# A nanobody against an Acinetobacter hydrolase, side chain by side chain

Our starting design is a nanobody of 122 residues, sitting with all three CDR loops and part of its framework against the target, ADP-ribosyl-(dinitrogen reductase) hydrolase from Acinetobacter.

Here is the target: MDVEEPALKFVFSPKISTKLADENHNVSEQEVREAFFNSDGRSLIDPREKHKTNPPTLWFVSETNKGRILKVCYVFDGEHTVYVKTAYEATDNIIRIFEKYSN

And here is the starting binder: QVQLVESGGGVVQAGGSLRLSCAASGSISNAFTLAWYRQAPGNVRRLVAAIIVRADAINYEDSVRGRFTISRDNAENTVSLQMNSLKPEDTAIYYCNVLFLRRGQGSSYESWGQGTQVTVSS

Folding the sequences together gives this model.
Amino acid sequence: MDVEEPALKFVFSPKISTKLADENHNVSEQEVREAFFNSDGRSLIDPREKHKTNPPTLWFVSETNKGRILKVCYVFDGEHTVYVKTAYEATDNIIRIFEKYSN
Amino acid sequence: QVQLVESGGGVVQAGGSLRLSCAASGSISNAFTLAWYRQAPGNVRRLVAAIIVRADAINYEDSVRGRFTISRDNAENTVSLQMNSLKPEDTAIYYCNVLFLRRGQGSSYESWGQGTQVTVSS
């Protein structure tokens, strides 16, 4: 039963906001939200970050509304808060890895 | 919308075990999270354990880590919480929760059970 439509809360620290806006990333906060909600929901655990965060860092590949293909890395608190760690255009190799390991 | 019914609550001595079960009226295989929350008298409802379904990742509240195990059965549309080494401070109403994302709409929705009482006596 729906009680209320809570939005997921996306947190971008000042450091992350600066990083995403730089020339190497050039990804807006809105594009990250779009990629998240356009996804069919599969995420993978980042094995290089497996023991550096608790909860672990997760990632997925998805499209923005305008069709940009992004890799998004985040930590989820288990409730409603997504802490964004990075996002950037996915390479063909990243897309292949995601599709291979996400069912 | 998915309806949730908890069972398995009761009164147990400290050090004992209980297994909570949550039956869903429909598929939970496409949920974003499956979770158990609890609310002790006079306190806010707090997360106990969550499965992030599509990442196969599990979050536990620190106070229950190593004692509680959340699990799911997609064929039976159930979520369970095995609670071992129970303490009086685990006394609370336990609620099952399922969170879904609405693809392309930027929103989510939840379903909650009515709760089941767990009482741990010393």

Every structure and binding effect we discuss is computed, not measured. Numbering runs sequentially along each chain, without an antibody scheme.

CDR1 rests on the target's Phe36 and Phe76. CDR2 spans the target's loop around Arg42 and, with the framework, its turn around Gly78. CDR3 reaches target Phe37, Asn38, His80 and the segment around Leu8. We compare each trial with the best design so far, which I call the reference.

## The aromatic patch and its surroundings

Trial 1 is p.Phe32Leu, in CDR1, and the predicted direction for binding is downward. Phenylalanine lies against target Phe36 and Phe76. Leucine keeps Phe76 and finds Leu8, but lets go of Phe36, so I infer that a ring spans this aromatic patch better.

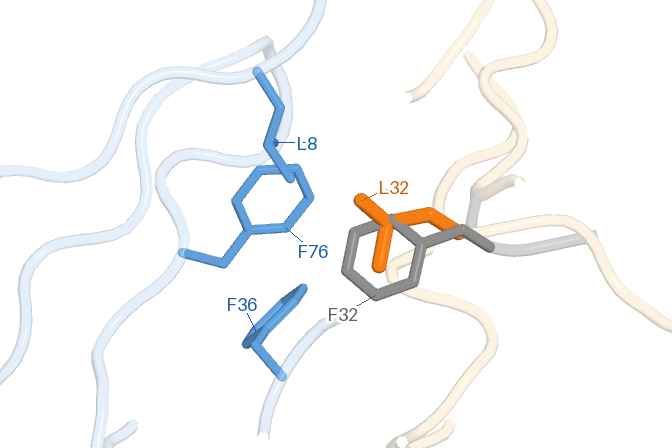
Here is p.Phe32Leu, with the old side chain gray, the new one orange, and target Leu8, Phe36 and Phe76 blue. Dashes in these pictures mark polar contacts in a single prediction; the discussion ignores those that don't recur across predictions.

In trial 2 the binder receives p.Ser107Asp, in CDR3, and the computed outcome is essentially no change. Serine only grazes target Glu5 and Phe37, and aspartate only grazes Phe37, suggesting a peripheral position. We keep serine.

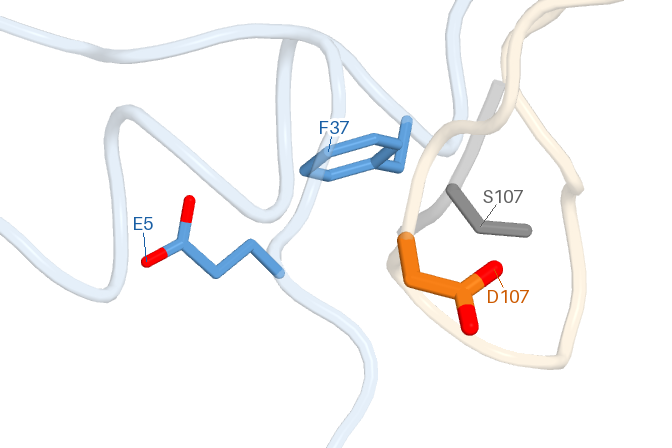
We see p.Ser107Asp beside target Glu5 and Phe37.

Trial 3 brings p.Arg54Asp, in CDR2, and honestly, the prediction looks like a step backward. Both side chains rest on target Gly41 and Arg42, though hydrogen bonds to the target backbone disappear elsewhere. An acid may be unwelcome so near target Asp40.

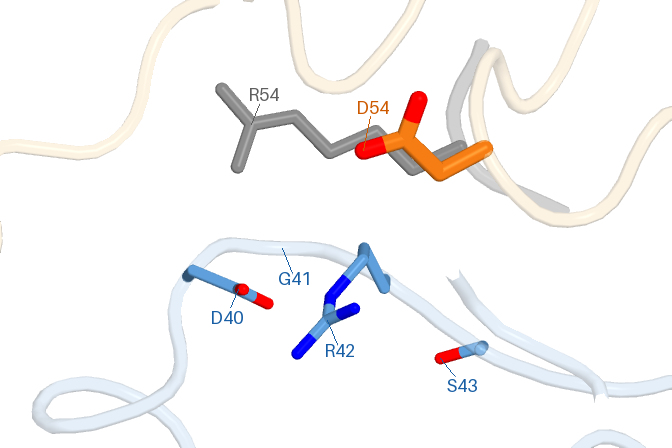
Target Asp40, Gly41, Arg42 and Ser43 accompany p.Arg54Asp.

With p.Thr33Tyr, in trial 4, the complex is predicted to be far looser than with the reference. This CDR1 threonine sits against target Phe76. The mutant cannot be placed reliably, so we have no new contacts to read; perhaps the ring lacks room.

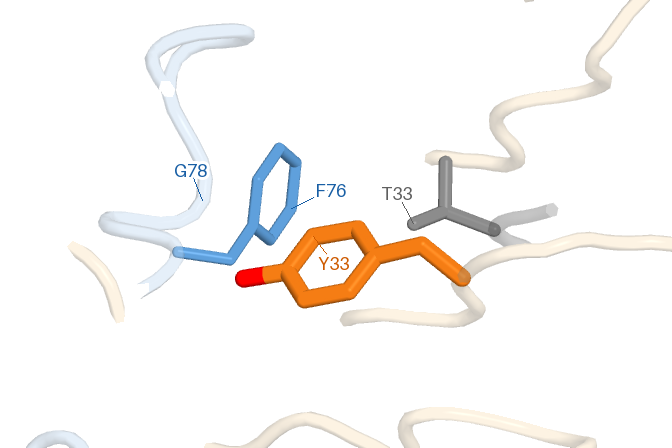
This is p.Thr33Tyr with target Phe76 and Gly78.

Trial 5, p.Arg103Lys against the reference, goes down as better in the prediction. This CDR3 arginine contacts target Asn38 and hydrogen-bonds to its backbone. Lysine stays against Asn38 but trades the hydrogen bond for a salt bridge with target Asp40, a charge pairing that may explain the gain. We carry Lys103 forward.

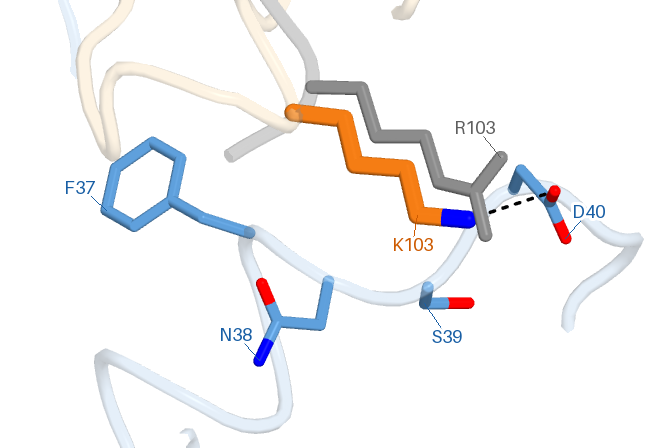
Here p.Arg103Lys appears with target Phe37, Asn38, Ser39 and Asp40.

## The Gly78 turn and the N-terminal segment of the target

For trial 6, p.Ala50Ser in CDR2, predicted binding moves upward. Alanine simply touches target Gly78, whereas serine hydrogen-bonds to its backbone. A small hydroxyl plausibly suits the exposed backbone of a glycine turn. Binder Arg54 also gains a hydrogen bond and a salt bridge with target Asp40, which may contribute. Ser50 joins the reference.

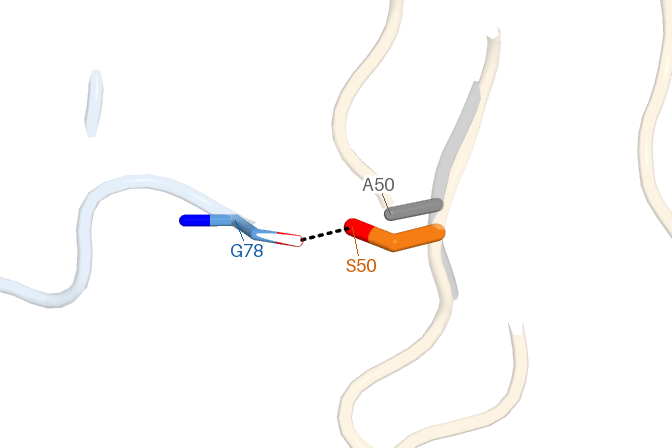
We see p.Ala50Ser next to target Gly78.

Trial 7 makes the mutation p.Leu99Arg, in CDR3, and the modelled result is no real change. Leucine lies against target Ala7 and Leu8; arginine keeps Leu8 and hydrogen-bonds to the backbone of Pro6. Meanwhile, binder Glu110 loses target His80, so gains and losses may cancel. The reference stands.

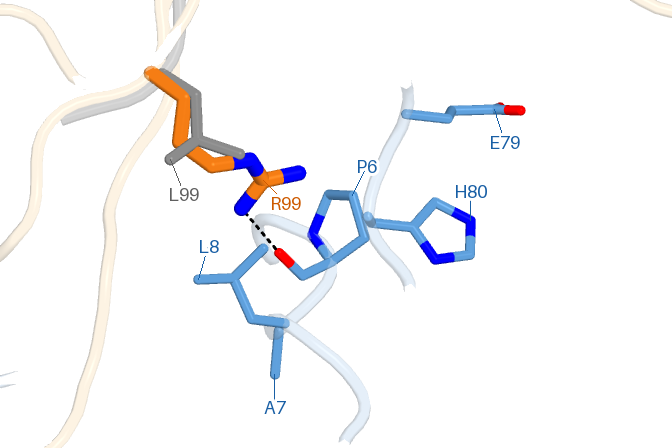
Target Pro6, Ala7, Leu8, Glu79 and His80 frame p.Leu99Arg.

Trial 8 combines p.Ile52Leu, p.Asn59Ser and p.Ser108Leu, and frankly, the prediction looks like a wash. In CDR2, position 52 keeps target Phe76, while position 59 nearly leaves target Gly78. In CDR3, Leu108 exchanges serine's hydrogen bonds to the target backbone for nonpolar contact with Pro6, Ala7, Leu8 and Phe37. We cannot separate these effects, and none of the mutations is kept.

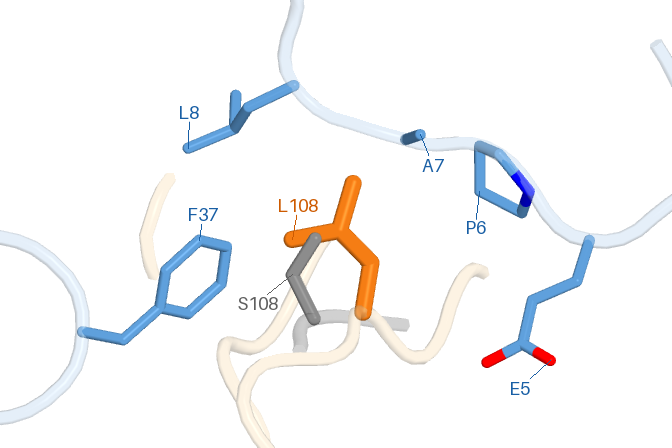
This view shows p.Ser108Leu with target Glu5, Pro6, Ala7, Leu8 and Phe37.

## Around the target's Ser43 loop

In trial 9, the binder bearing p.Arg54His is expected to form a far looser complex. Arginine makes a salt bridge with target Asp40 and hydrogen-bonds to the backbones of target Asp40 and Asn103. Histidine merely rests on target Gly41 and Arg42, presumably lacking the reach and the dependable positive charge.

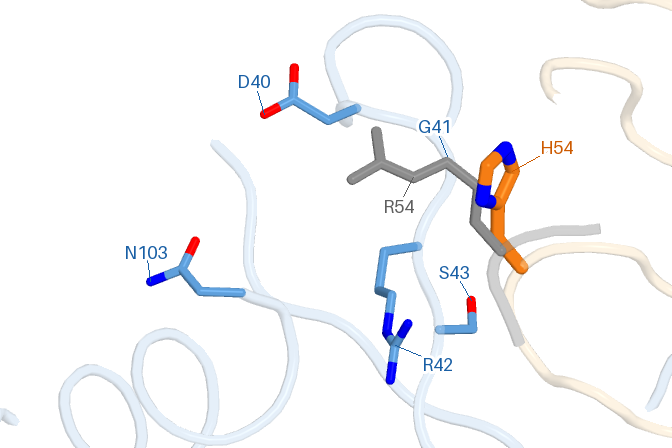
Here is p.Arg54His among target Asp40, Gly41, Arg42, Ser43 and Asn103.

Trial 10 sets p.Ala55His against the reference, and the computed verdict is worse. This CDR2 alanine touches target Ser43, while histidine contacts target Leu58 instead. Binder Leu47 also loses target Gly78, hinting that the larger side chain disturbs the fit.

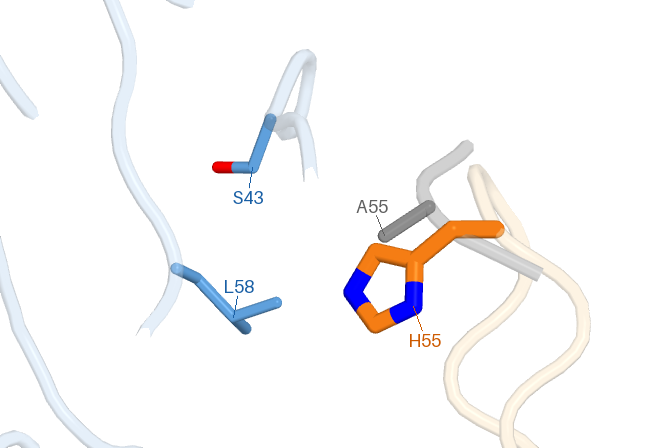
We see p.Ala55His with target Ser43 and Leu58.

Trial 11 is p.Ala55Tyr, and predicted binding heads downward. Tyrosine leaves target Ser43 for Ile45, Pro56 and Leu58, while binder Arg54 loses its grip on target Asp40. A big ring may find new surface at its neighbour's expense.

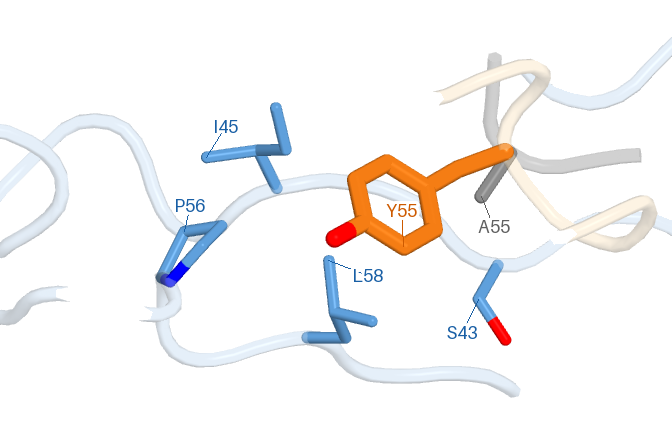
Target Ser43, Ile45, Pro56 and Leu58 surround p.Ala55Tyr.

In trial 12 the binder takes p.Ala55Pro, p.Leu99Arg and p.Gly106Leu, and the predicted outcome is an improvement. Proline keeps target Ser43 and adds Leu44 and Ile45. Arg99 holds target Leu8 but gives up Ala7. In CDR3, where glycine only brushed target Phe37, Leu106 lies along the target helix at Arg33, Glu34 and Phe37.

Since p.Leu99Arg alone made little difference, I suspect the new packing at 55 or 106, but neither is isolated. All three mutations enter the reference.

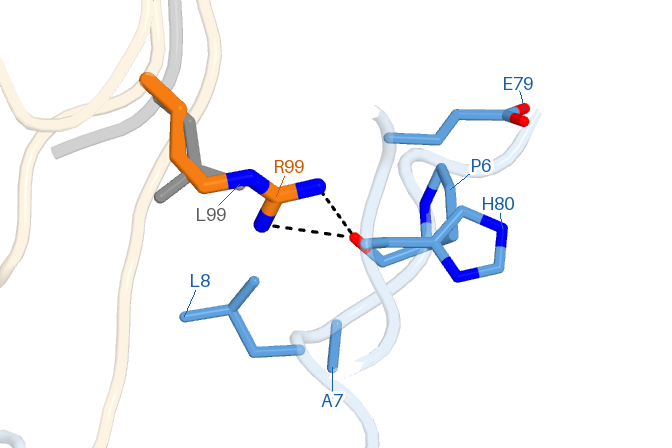
This is p.Leu99Arg with target Pro6, Ala7, Leu8, Glu79 and His80.

Trial 13 combines p.Pro55Ala, p.Leu106Val and p.Ser108Val, and honestly, the modelled mutant looks like a long step backward. Ala55 loses target Leu44 and Ile45, though it finds Leu58, and Val106 retains only target Phe37. Val108 adds contact with target Pro6 and Phe37. Lost packing could explain the drop, but we cannot blame any one mutation.

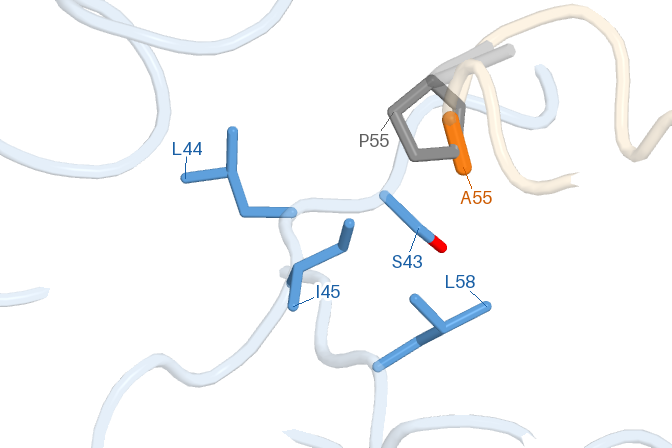
Here p.Pro55Ala appears with target Ser43, Leu44, Ile45 and Leu58.

## CDR3 and the neighbouring loops

With p.Ser108Lys, in trial 14, the computed complex is much looser than with the reference. Serine sits against target Leu8; lysine meets target Pro6 instead, and the whole binder shifts. Binder Phe32 loses target Leu8 and Phe36, which suggests that a long, charged side chain here unseats contacts well beyond itself.

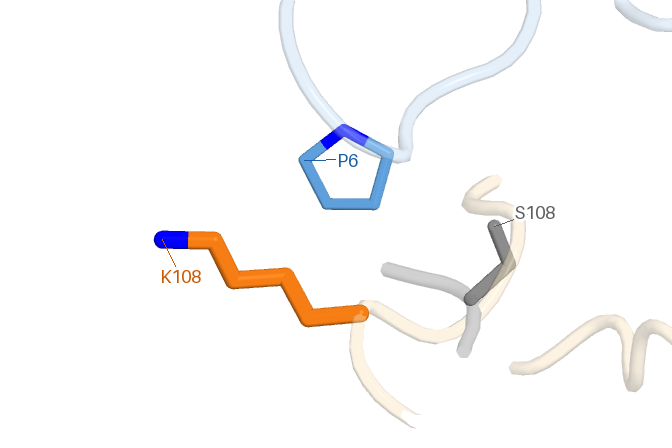
We see p.Ser108Lys near target Pro6, with the old binder laid onto the new pose.

Trial 15, with p.Ser50His, p.Arg54Gly and p.Lys103Gly, goes down as far worse in the prediction. The original side chains engage target Gly78, Asp40 and Asn38, respectively. No trustworthy arrangement emerges for the mutant, so contacts cannot tell us which replacement matters most.

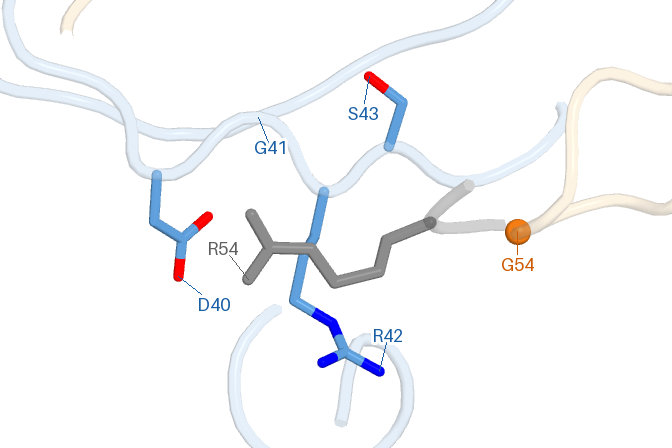
This view shows p.Arg54Gly with target Asp40, Gly41, Arg42 and Ser43.

For trial 16, p.Thr33Val, the expected direction for binding is downward. Valine is nearly threonine's shape, and both touch target Phe76, so the local contacts do not explain the result. The hydroxyl may help in a way they do not reveal.

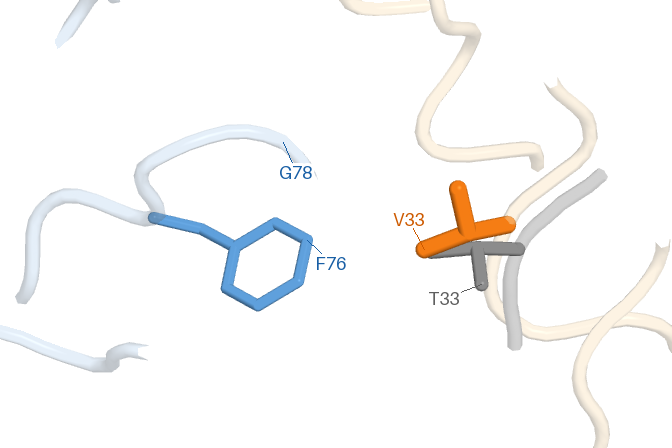
Target Phe76 and Gly78 accompany p.Thr33Val.

Trial 17 introduces p.Ser108Gly, and the predicted outcome is a steep decline. Glycine gives up target Leu8 and only skims Glu4, Glu5 and Phe37. Removing the side chain may both cost packing and leave CDR3 too flexible.

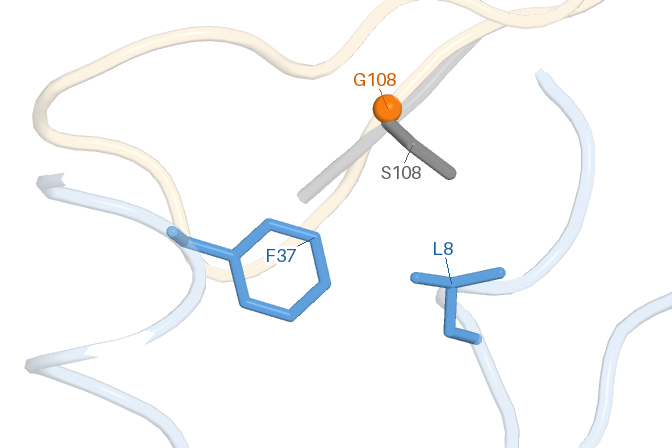
Here is p.Ser108Gly with target Leu8 and Phe37.

Trial 18 is p.Lys103His, and frankly, the prediction looks like a large setback. In this reference, lysine rests on target Asn38 without its earlier salt bridge. Histidine scarcely reaches target Phe37, Asn38 or Ser39, and binder Leu101 loses target Asp40. A long, positive side chain seems to fit better.

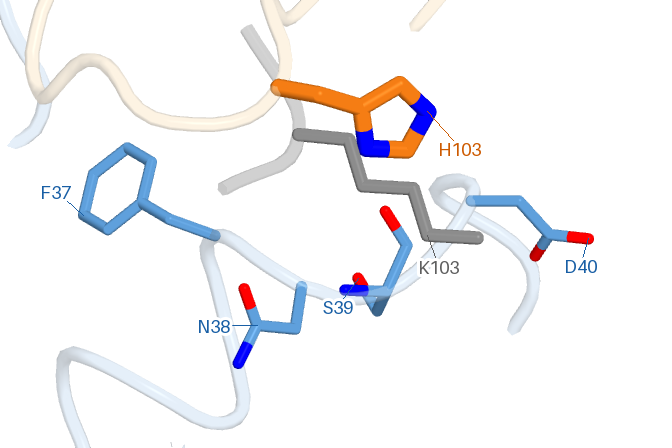
We see p.Lys103His beside target Phe37, Asn38, Ser39 and Asp40.

In trial 19, the complex bearing p.Lys103Gly is predicted to be far looser. Glycine makes a backbone hydrogen bond with target Phe37 but abandons Asn38, and binder Pro55, Arg99 and Leu101 all lose contacts. I infer that lysine helps seat the wider interface.

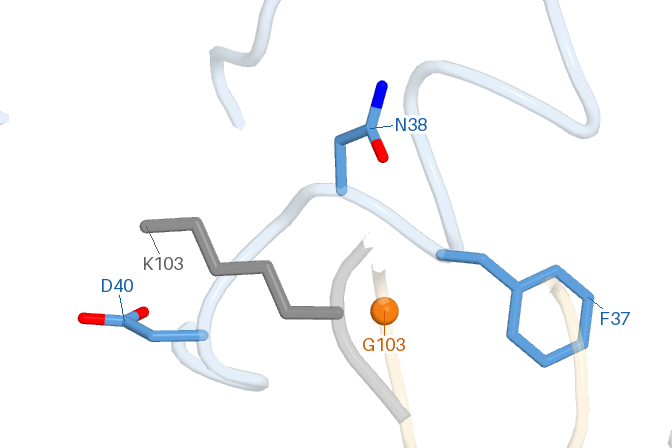
This is p.Lys103Gly with target Phe37, Asn38 and Asp40.

## The whole interface

The best design overall comes from trial 12. It carries p.Ala50Ser, p.Ala55Pro, p.Leu99Arg, p.Arg103Lys and p.Gly106Leu, and is predicted to bind far better than the start, with a confidently modelled interface.

Here is its sequence: QVQLVESGGGVVQAGGSLRLSCAASGSISNAFTLAWYRQAPGNVRRLVASIIVRPDAINYEDSVRGRFTISRDNAENTVSLQMNSLKPEDTAIYYCNVRFLRKGQLSSYESWGQGTQVTVSS

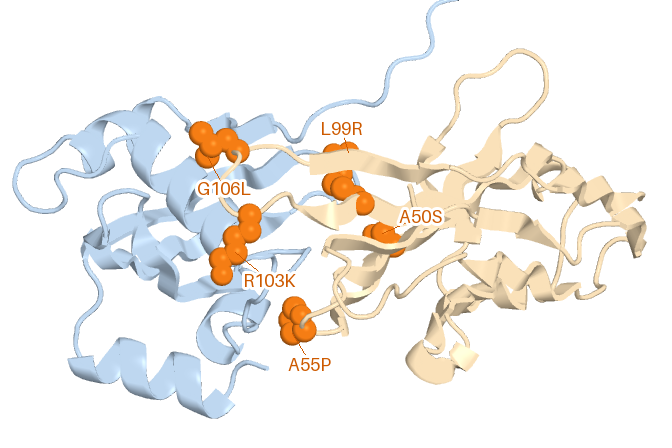
The whole final complex shows the target in pale blue and the binder in pale orange, with side chains that differ from the start as orange spheres.

So what does this target want? On its aromatic patch, the predictions favor the binder's Phe32 and Thr33. At its Gly78 turn they favor a small hydrogen-bonding side chain, Ser50. Near its Asn38 and Asp40 they favor long, positive side chains, the binder's Arg54 and Lys103.

They also favor binder Pro55 against the target's Ser43 loop and Leu106 along its helix, although that evidence comes from combined mutations. Binder position 99 accepts leucine or arginine, and 107 tolerates aspartate. At 108, serine against target Leu8 is the supported choice, with leucine tolerated in one combination.

As for what to avoid in the binder, the predictions argue against leucine at 32, tyrosine or even valine at 33, aspartate or histidine at 54, aromatic rings at 55, histidine or glycine at 103, and lysine or glycine at 108. They favor added contact that leaves the neighbouring anchors in place.